Editing a nanobody against a 2OG-Fe(II) oxygenase

The target was a 2OG-Fe(II) oxygenase from Denitrobaculum tricleocarpae.

Target sequence: MQGAAPYGVLQYVIRNRQIQKYLDEKLARRIRPEVEKAFQTGFSKREDYRIAAYAAASGDSLAAHRDNPTAKTRHRRFSVFVTLNAEDFEGGALRFREYGCQDYRVGTGSAIIWSCSLLHEVRPVTQGQRFILGTHFFGN

Starting nanobody, numbered sequentially along the chain: QVQLQESGGGLVQAGGSLRLSCAASGSTFKPGRQGWYRQAPGKQREFVAISLFEIELYAGSVKGRFTISRDNAKNTVYLQMNSLEPEDTAVYYCNVREGRNRYWGQGTQVTVSA

Structure prediction before any mutation:
Amino acid sequence: MQGAAPYGVLQYVIRNRQIQKYLDEKLARRIRPEVEKAFQTGFSKREDYRIAAYAAASGDSLAAHRDNPTAKTRHRRFSVFVTLNAEDFEGGALRFREYGCQDYRVGTGSAIIWSCSLLHEVRPVTQGQRFILGTHFFGN
Amino acid sequence: QVQLQESGGGLVQAGGSLRLSCAASGSTFKPGRQGWYRQAPGKQREFVAISLFEIELYAGSVKGRFTISRDNAKNTVYLQMNSLEPEDTAVYYCNVREGRNRYWGQGTQVTVSA
């Protein structure tokens, strides 16, 4: 098991430094101005990039939670994921239940960014397997 | 622009092994860009294995039995299939992503007899 997932979803930490640098250039740098525009604040740091896997065979989902509820996670400000294979699964939508029943799904290569303090859930994957690339941003 | 050629399919008895190959031309494999999919008659195409950022990910039904690998010098990706079951019978497709495009080979038939 690559890393712990308190929500029962398998996660794989990206340890290759060239891939980390690529993601910093192609994802984090593109996201920073959008976060600053939308939230009137920024970030300077990130956690390790991780790939999360959700399988329909085990009904994988994430129950409603916030990303920064504990002392170990209190530093987190923004969460992001990029969908890696939108055409290969059904279900698995992101939902913010405090704001209604709207489900959010994005295509392969597209990102969703939200405040770590928002209550959110991942609806069950009902067919196939869902892979996303994610991290948390923090700092000034 | 990317051309993919699968090989290595065939007829095998349950419990047997096969190794599929996918040779690419017109592009160089990059991390996180290669995969194998399969389609059985009357069913939707399903994910089998992908190589993502040097991490190998597998469908639950094949994990522990199938292994994806690659040879960058030959521009070739492989699928080693062990402990084959009749339910593995399908046309197997190699897939490469370049930008937003997915390129598919023509497929290779794998038939597993009881």
């Amino acid at each position: 098991m690559q890393g712990a997932a308190p929500y029962g979803v398998l996660q794989y930490v990206i340890r290759n430094r060239q891939i980390q640098k690529y993601l910093d250039e192609k994802l984090a740098r593109r996201i920073r101005p959008e976060v600053e525009k939308a939230f009137q604040t920024g970030f300077s740091k990130r956690e390790d990039y991780r790939i999360a896997a959700y399988a329909a065979a085990s009904g994988d989902s994430l129950a409603a939670h916030r990303d920064n509820p504990t002392a170990k996670t209190r530093h987190r400000r923004f969460s992001v994921f990029v969908t890696l294979n939108a055409e290969d699964f059904e279900g698995g939508a992101l939902r913010f239940r405090e704001y209604g029943c709207q489900d959010y799904r994005v295509g392969t290569g597209s990102a969703i960014i939200w405040s770590c303090s928002l209550l959110h859930e991942v609806r069950p994957v009902t067919q196939g397997q869902r892979f996303i690339l994610g991290t948390h941003f923090f700092g000034n | 622009q990317v051309q993919l050629q699968e090989s290595g399919g065939g007829l095998v008895q349950a419990g047997g092994s096969l190794r599929l190959s996918c040779a690419a031309s017109g592009s160089t494999f990059k991390p996180g860009r290669q995969g194998w999919y399969r389609q059985a008659p009357g069913k939707q195409r399903e994910f089998v294995a992908i190589s993502l950022f040097e991490i190998e990910l597998y469908a639950g039904s094949v994990k522990g039995r199938f292994t994806i690998s690659r040879d960058n010098a030959k521009n070739t990706v492989y699928l080693q299939m062990n402990s084959l079951e009749p339910e593995d019978t399908a046309v197997y497709y190699c897939n490469v992503r370049e930008g937003r495009n997915r390129y598919w080979g023509q497929g290779t038939q794998v038939t597993v007899s009881a």

All structures and binding outcomes here were computed rather than measured.

The first step, F53L with L57M in the nanobody's CDR2, roughly matched the starting design in predicted binding. Phe53 had rested against the target's Ile19 and Leu23, and leucine kept only Ile19. Met57 held the target's Phe131 and traded Tyr12 for Ile51. Both positions stayed hydrophobic, which may explain the tolerance. Neither edit was kept.

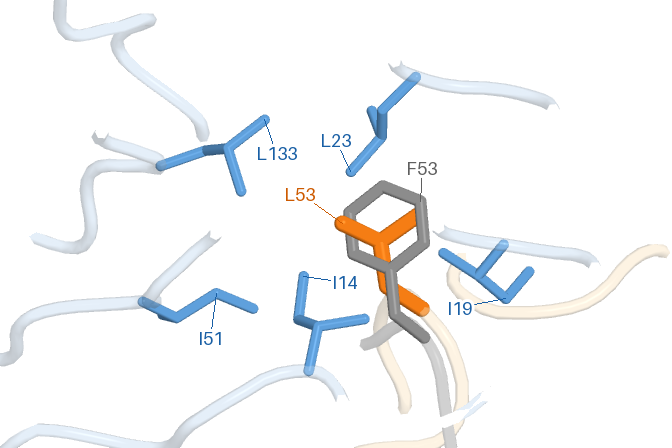
F53L near the target's Ile19 and Leu23, with the old side chain gray, the new one orange and target residues blue. Dashes in these pictures mark polar contacts in a single prediction; the text counts only contacts that most of the models share.

With F53N and L57I, predicted binding was diminished. No reliable pose emerged, so the new contacts were unknown. A polar asparagine would plausibly suit the target's Ile19 and Leu23 poorly, though isoleucine's different branching could also have mattered. The starting design stayed.

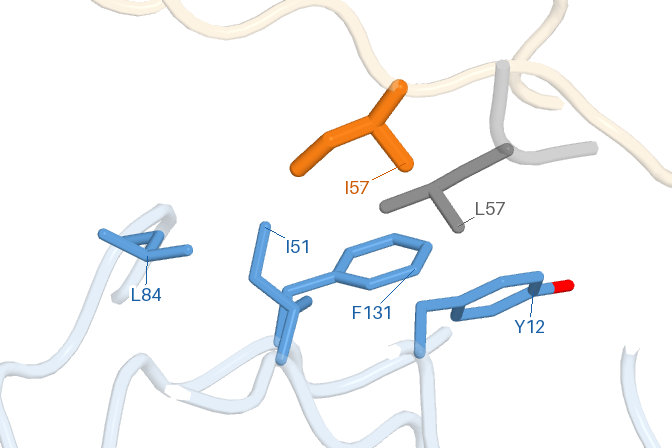
L57I with the target's Tyr12, Ile51, Leu84 and Phe131.

The next step, F29S in CDR1 with L57F, gave a predicted affinity gain. Position 29 had no lasting target contact before or after. Phe57 kept leucine's contacts with the target's Tyr12 and Phe131 and added Ile51 and Ala53, while the nanobody's Leu52 and Phe53 also reached Ile51. A broad ring filling this hydrophobic patch was the likelier cause, although it was not tested alone. Both edits were carried forward.

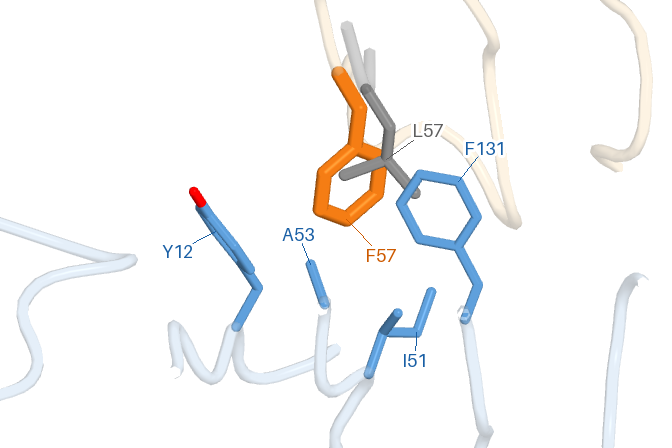
L57F among the target's Tyr12, Ile51, Ala53 and Phe131.

What P31I and E54K did to predicted binding was weaken it sharply. Pro31 in CDR1 had lain against the target's Ile19 and Tyr22, while Glu54 in CDR2 had touched Ile19 and hydrogen-bonded to Asn16. The variant could not be placed with confidence. Losing proline's rigidity or reversing the charge might have been responsible, and both edits were dropped.

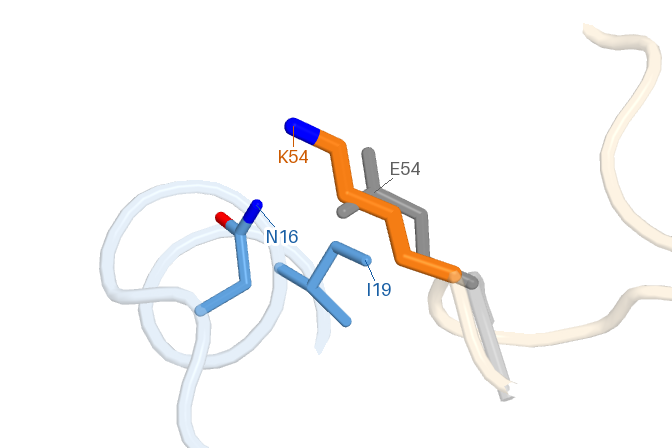
E54K laid onto the earlier design's pose, beside the target's Asn16 and Ile19.

For G32I in CDR1 and R97L in CDR3, modelled binding improved on the best design so far. Gly32 had made no stable contact, and isoleucine only grazed the target's Tyr22 and Leu84. Leu97 stayed against the target's Thr108 but gave up arginine's salt bridge to Glu87, which the nanobody's Arg33 now bridged instead. Its Phe53 also reached the target's Leu133, while its Arg102 lost a bridge to Asp88. The benefit may have come from this rearrangement, and both edits were kept.

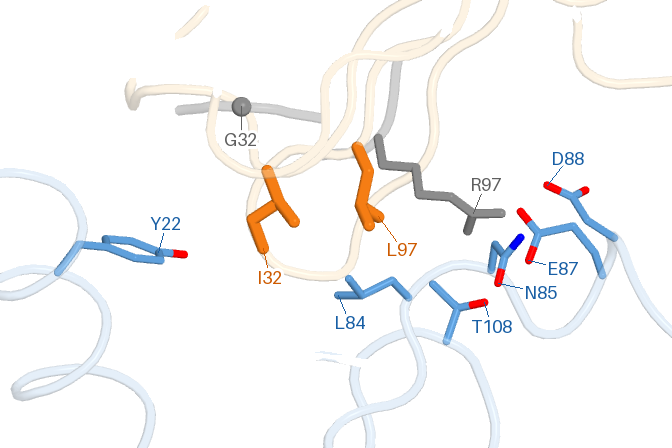
R97L and G32I with the target's Tyr22, Leu84, Glu87 and Thr108.

R33K in CDR1 with R102N in CDR3 was predicted to underperform the best design so far. Both arginines had formed salt bridges to the target's Glu87. Lys33 retained only a hydrogen bond to the target's Leu84 backbone, and Asn102 offered Glu87 a neutral hydrogen bond. Leaving that carboxylate without a charged partner probably hurt, even with lysine's positive charge still nearby. The arginines stayed.

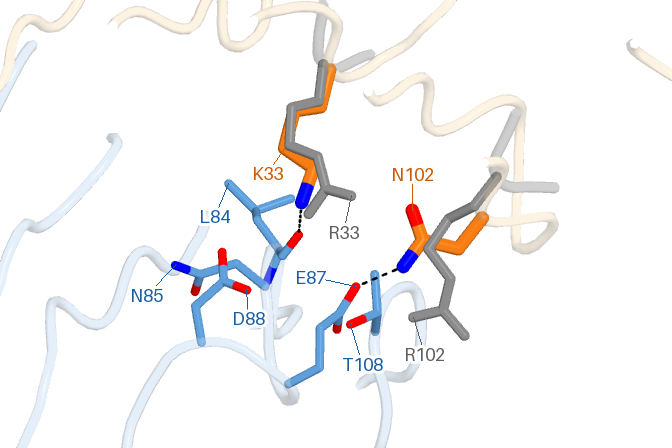
R33K and R102N near the target's Leu84, Glu87 and Asp88.

With I55K and F57L, both in CDR2, computed binding was reduced. Ile55 had touched the target's Tyr12 and Ile14, whereas lysine touched only Tyr12. Leu57 held Phe131 but lost Tyr12 and Ile51. Thinner coverage of this hydrophobic surface was a reasonable explanation, and the pair was discarded.

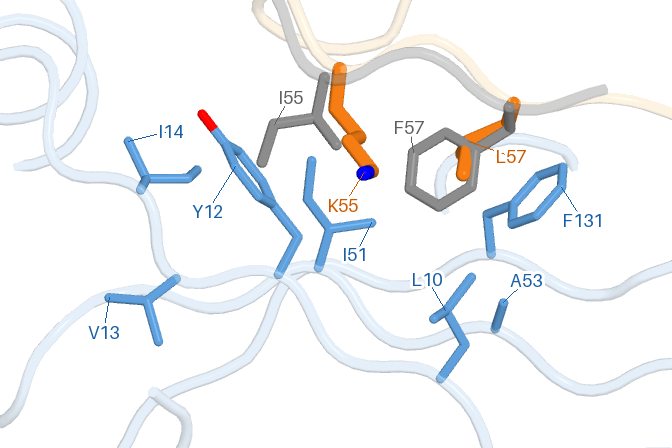
F57L and I55K with the target's Tyr12, Ile14, Ile51 and Phe131.

Pairing F53W with F57L brought a large predicted affinity loss. Phe53 had by now nestled among the target's Ile14, Ile19, Tyr22, Leu23, Ile51, Leu84 and Leu133. Tryptophan met only the helical residues Ile19, Tyr22 and Leu23, suggesting it was too bulky to sit as deeply. Leu57 again touched only Phe131, so the cost could have been shared. Neither edit was retained.

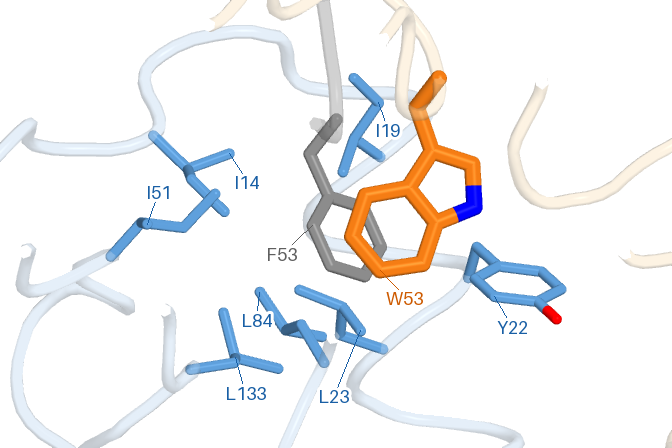
F53W among the target's Ile19, Tyr22, Leu23, Ile51 and Leu133.

The effect of I55T with F57L was to weaken predicted binding greatly. The smaller, more polar Thr55 kept the target's Tyr12 and lost Ile14, while Leu57 held Tyr12 and Phe131 but missed Ile51. A new salt bridge from the nanobody's Arg33 to the target's Asp88 apparently did not compensate. The contacts did not explain why this fared worse than the lysine version, and it too was dropped.

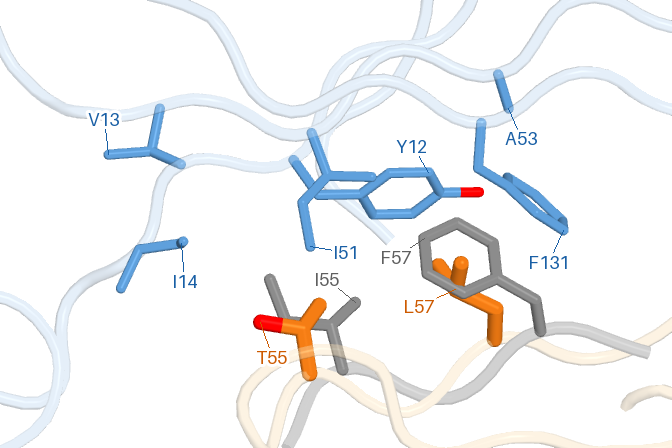
F57L and I55T beside the target's Tyr12, Ile14, Ile51 and Phe131.

For L52Y in CDR2 with F57L, modelled binding deteriorated severely. Leu52 had fitted against the target's Ile51, Leu84 and Phe131. Tyrosine kept only Leu84, adding a hydrogen bond to its backbone, and Leu57 lost Tyr12. The nanobody's Phe53 also came away from Ile14 and Ile51, as though the larger neighbor had displaced the loop. The pair was set aside. F57L had now appeared in several weaker variants, which cast suspicion on it without isolating its effect.

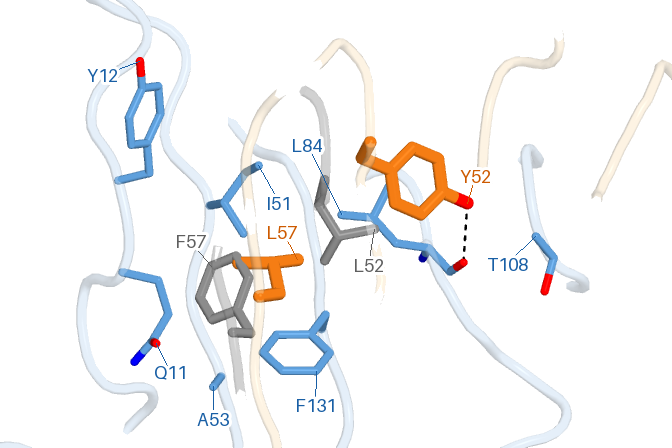
F57L and L52Y with the target's Tyr12, Ile51, Leu84 and Phe131.

F53L with E54D was predicted to outperform the best design so far. Leu53 gave up the target's Tyr22 and Leu84 but kept Ile14, Ile19, Leu23, Ile51 and Leu133. The shorter Asp54 stayed on Ile19 and lost the hydrogen bond to Asn16, while Arg100 in CDR3 gained contact with the target's Gly109. These contacts did not readily explain the gain. F53L had earlier been part of a neutral pair, so its partner edit or the changed background may have mattered. Both edits were carried forward.

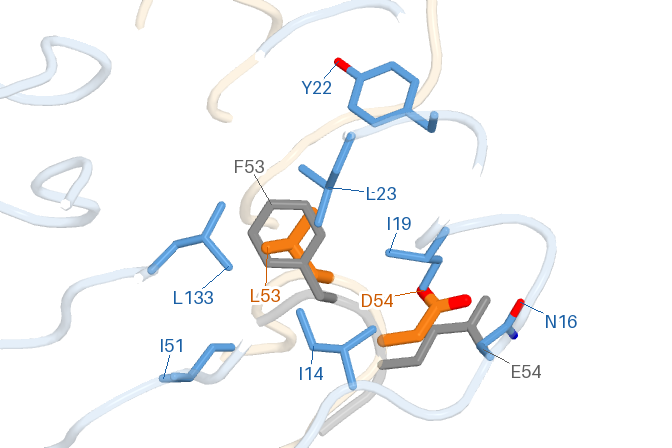
F53L and E54D near the target's Asn16, Ile19, Leu23, Ile51 and Leu133.

With I32V and F57Q, predicted binding was greatly diminished. Val32 brushed the target's Tyr22 and Leu84 just as isoleucine had. Gln57 hydrogen-bonded to the target's Tyr12 and still touched Phe131, but lost the ring's packing against Tyr12 and Ile51. A polar amide was probably a poor exchange for an aromatic surface here. Neither edit was kept.

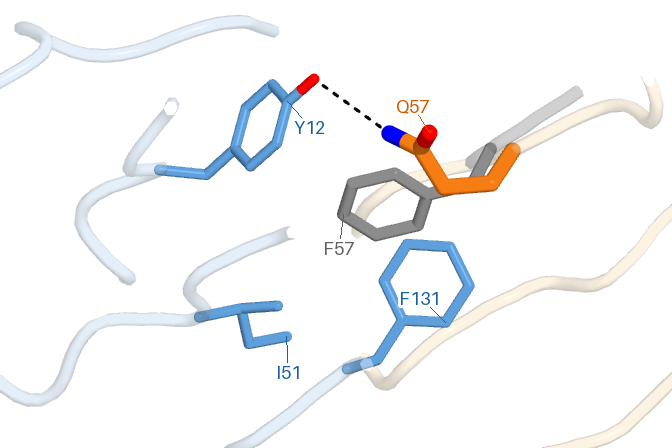
F57Q with the target's Tyr12, Ile51 and Phe131.

The step combining R33T and I55V gave a large predicted affinity loss. Thr33 lost both the salt bridge to the target's Glu87 and the hydrogen bond to the Leu84 backbone, only skimming that residue. Val55 kept Tyr12 and added Ile51, so the missing arginine looked the likelier cause. The pair was dropped.

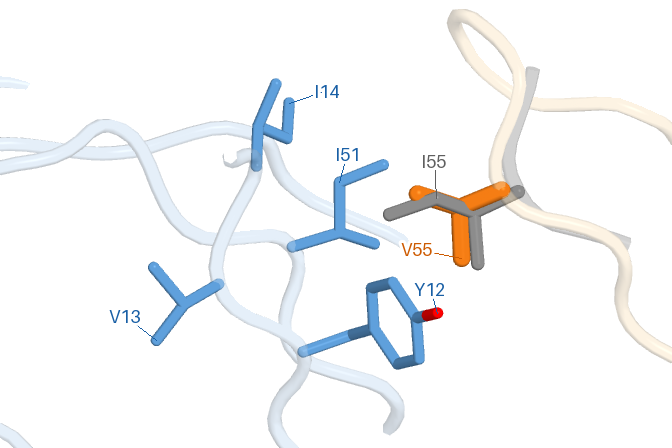
I55V beside the target's Tyr12, Ile14 and Ile51.

What L52I and I55V did to predicted binding was leave it about as it was. Ile52 kept leucine's contacts with the target's Leu84 and Phe131, Val55 kept Tyr12, and both added Ile51. Similar aliphatic side chains seemed acceptable here, which also pointed to R33T as the trouble in the previous step. The best design so far stayed in place.

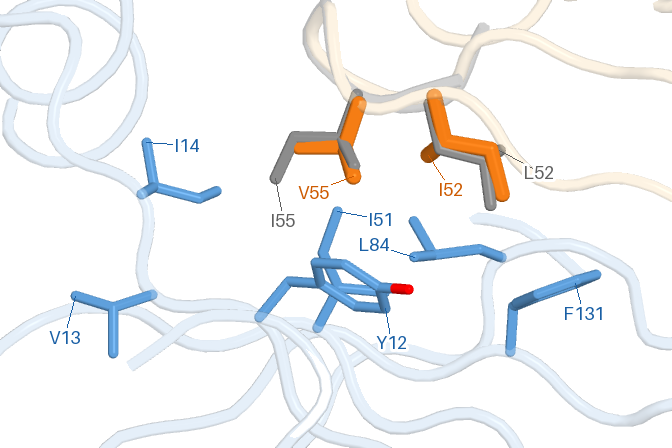
L52I and I55V with the target's Tyr12, Ile51, Leu84 and Phe131.

For R33F with L53W, modelled binding declined. Phe33 lay against the target's Leu84 and Asn85 but could supply neither arginine's hydrogen bond nor its salt bridge. Trp53 gained the target's Tyr22 while losing Ile51 and Leu133, again suggesting a shallower fit. Neither edit was kept.

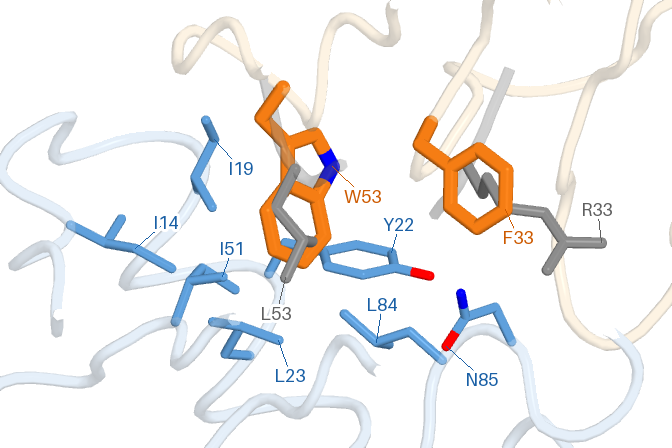
L53W and R33F with the target's Ile19, Tyr22, Ile51, Leu84 and Asn85.

The best design overall carried F29S, G32I, F53L, E54D, L57F and R97L. It was predicted to bind far better than the start, with a confidently modelled interface.

Final nanobody: QVQLQESGGGLVQAGGSLRLSCAASGSTSKPIRQGWYRQAPGKQREFVAISLLDIEFYAGSVKGRFTISRDNAKNTVYLQMNSLEPEDTAVYYCNVLEGRNRYWGQGTQVTVSA

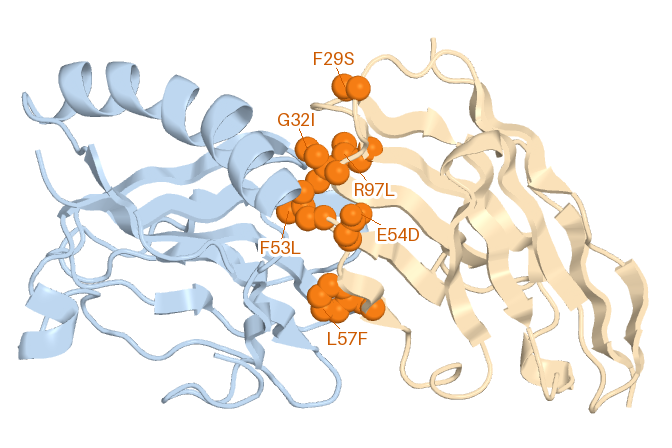
The whole final complex, with the target pale blue, the nanobody pale orange and side chains that differ from the start as orange spheres.

The predictions favored a hydrophobic CDR2 fitted closely to this target. They preferred phenylalanine at nanobody position 57, across the target's Tyr12, Ile51 and Phe131, and leucine or phenylalanine at 53, among Ile14, Ile19, Leu23, Ile51 and Leu133. Leucine or isoleucine suited 52, against Leu84 and Phe131, and isoleucine or valine suited 55, against Tyr12.

At the target's acidic loop, the predictions favored arginines at nanobody positions 33 and 102 to pair with Glu87, with Arg33 also bonding to the Leu84 backbone. The framework's Tyr37 and Phe47, never edited, met the target's Asp88 and Phe131. Ile32, Asp54 and Leu97 each arrived in a favorable pair, so their separate worth remained uncertain.

The choices to avoid, going by these paired predictions, were polar side chains at 53, 55 or 57, tryptophan at 53, tyrosine at 52, shrinking Phe57, replacing Arg33, and combining Ile31 with Lys54. New hydrogen bonds did not appear to make up for lost hydrophobic packing or salt bridges.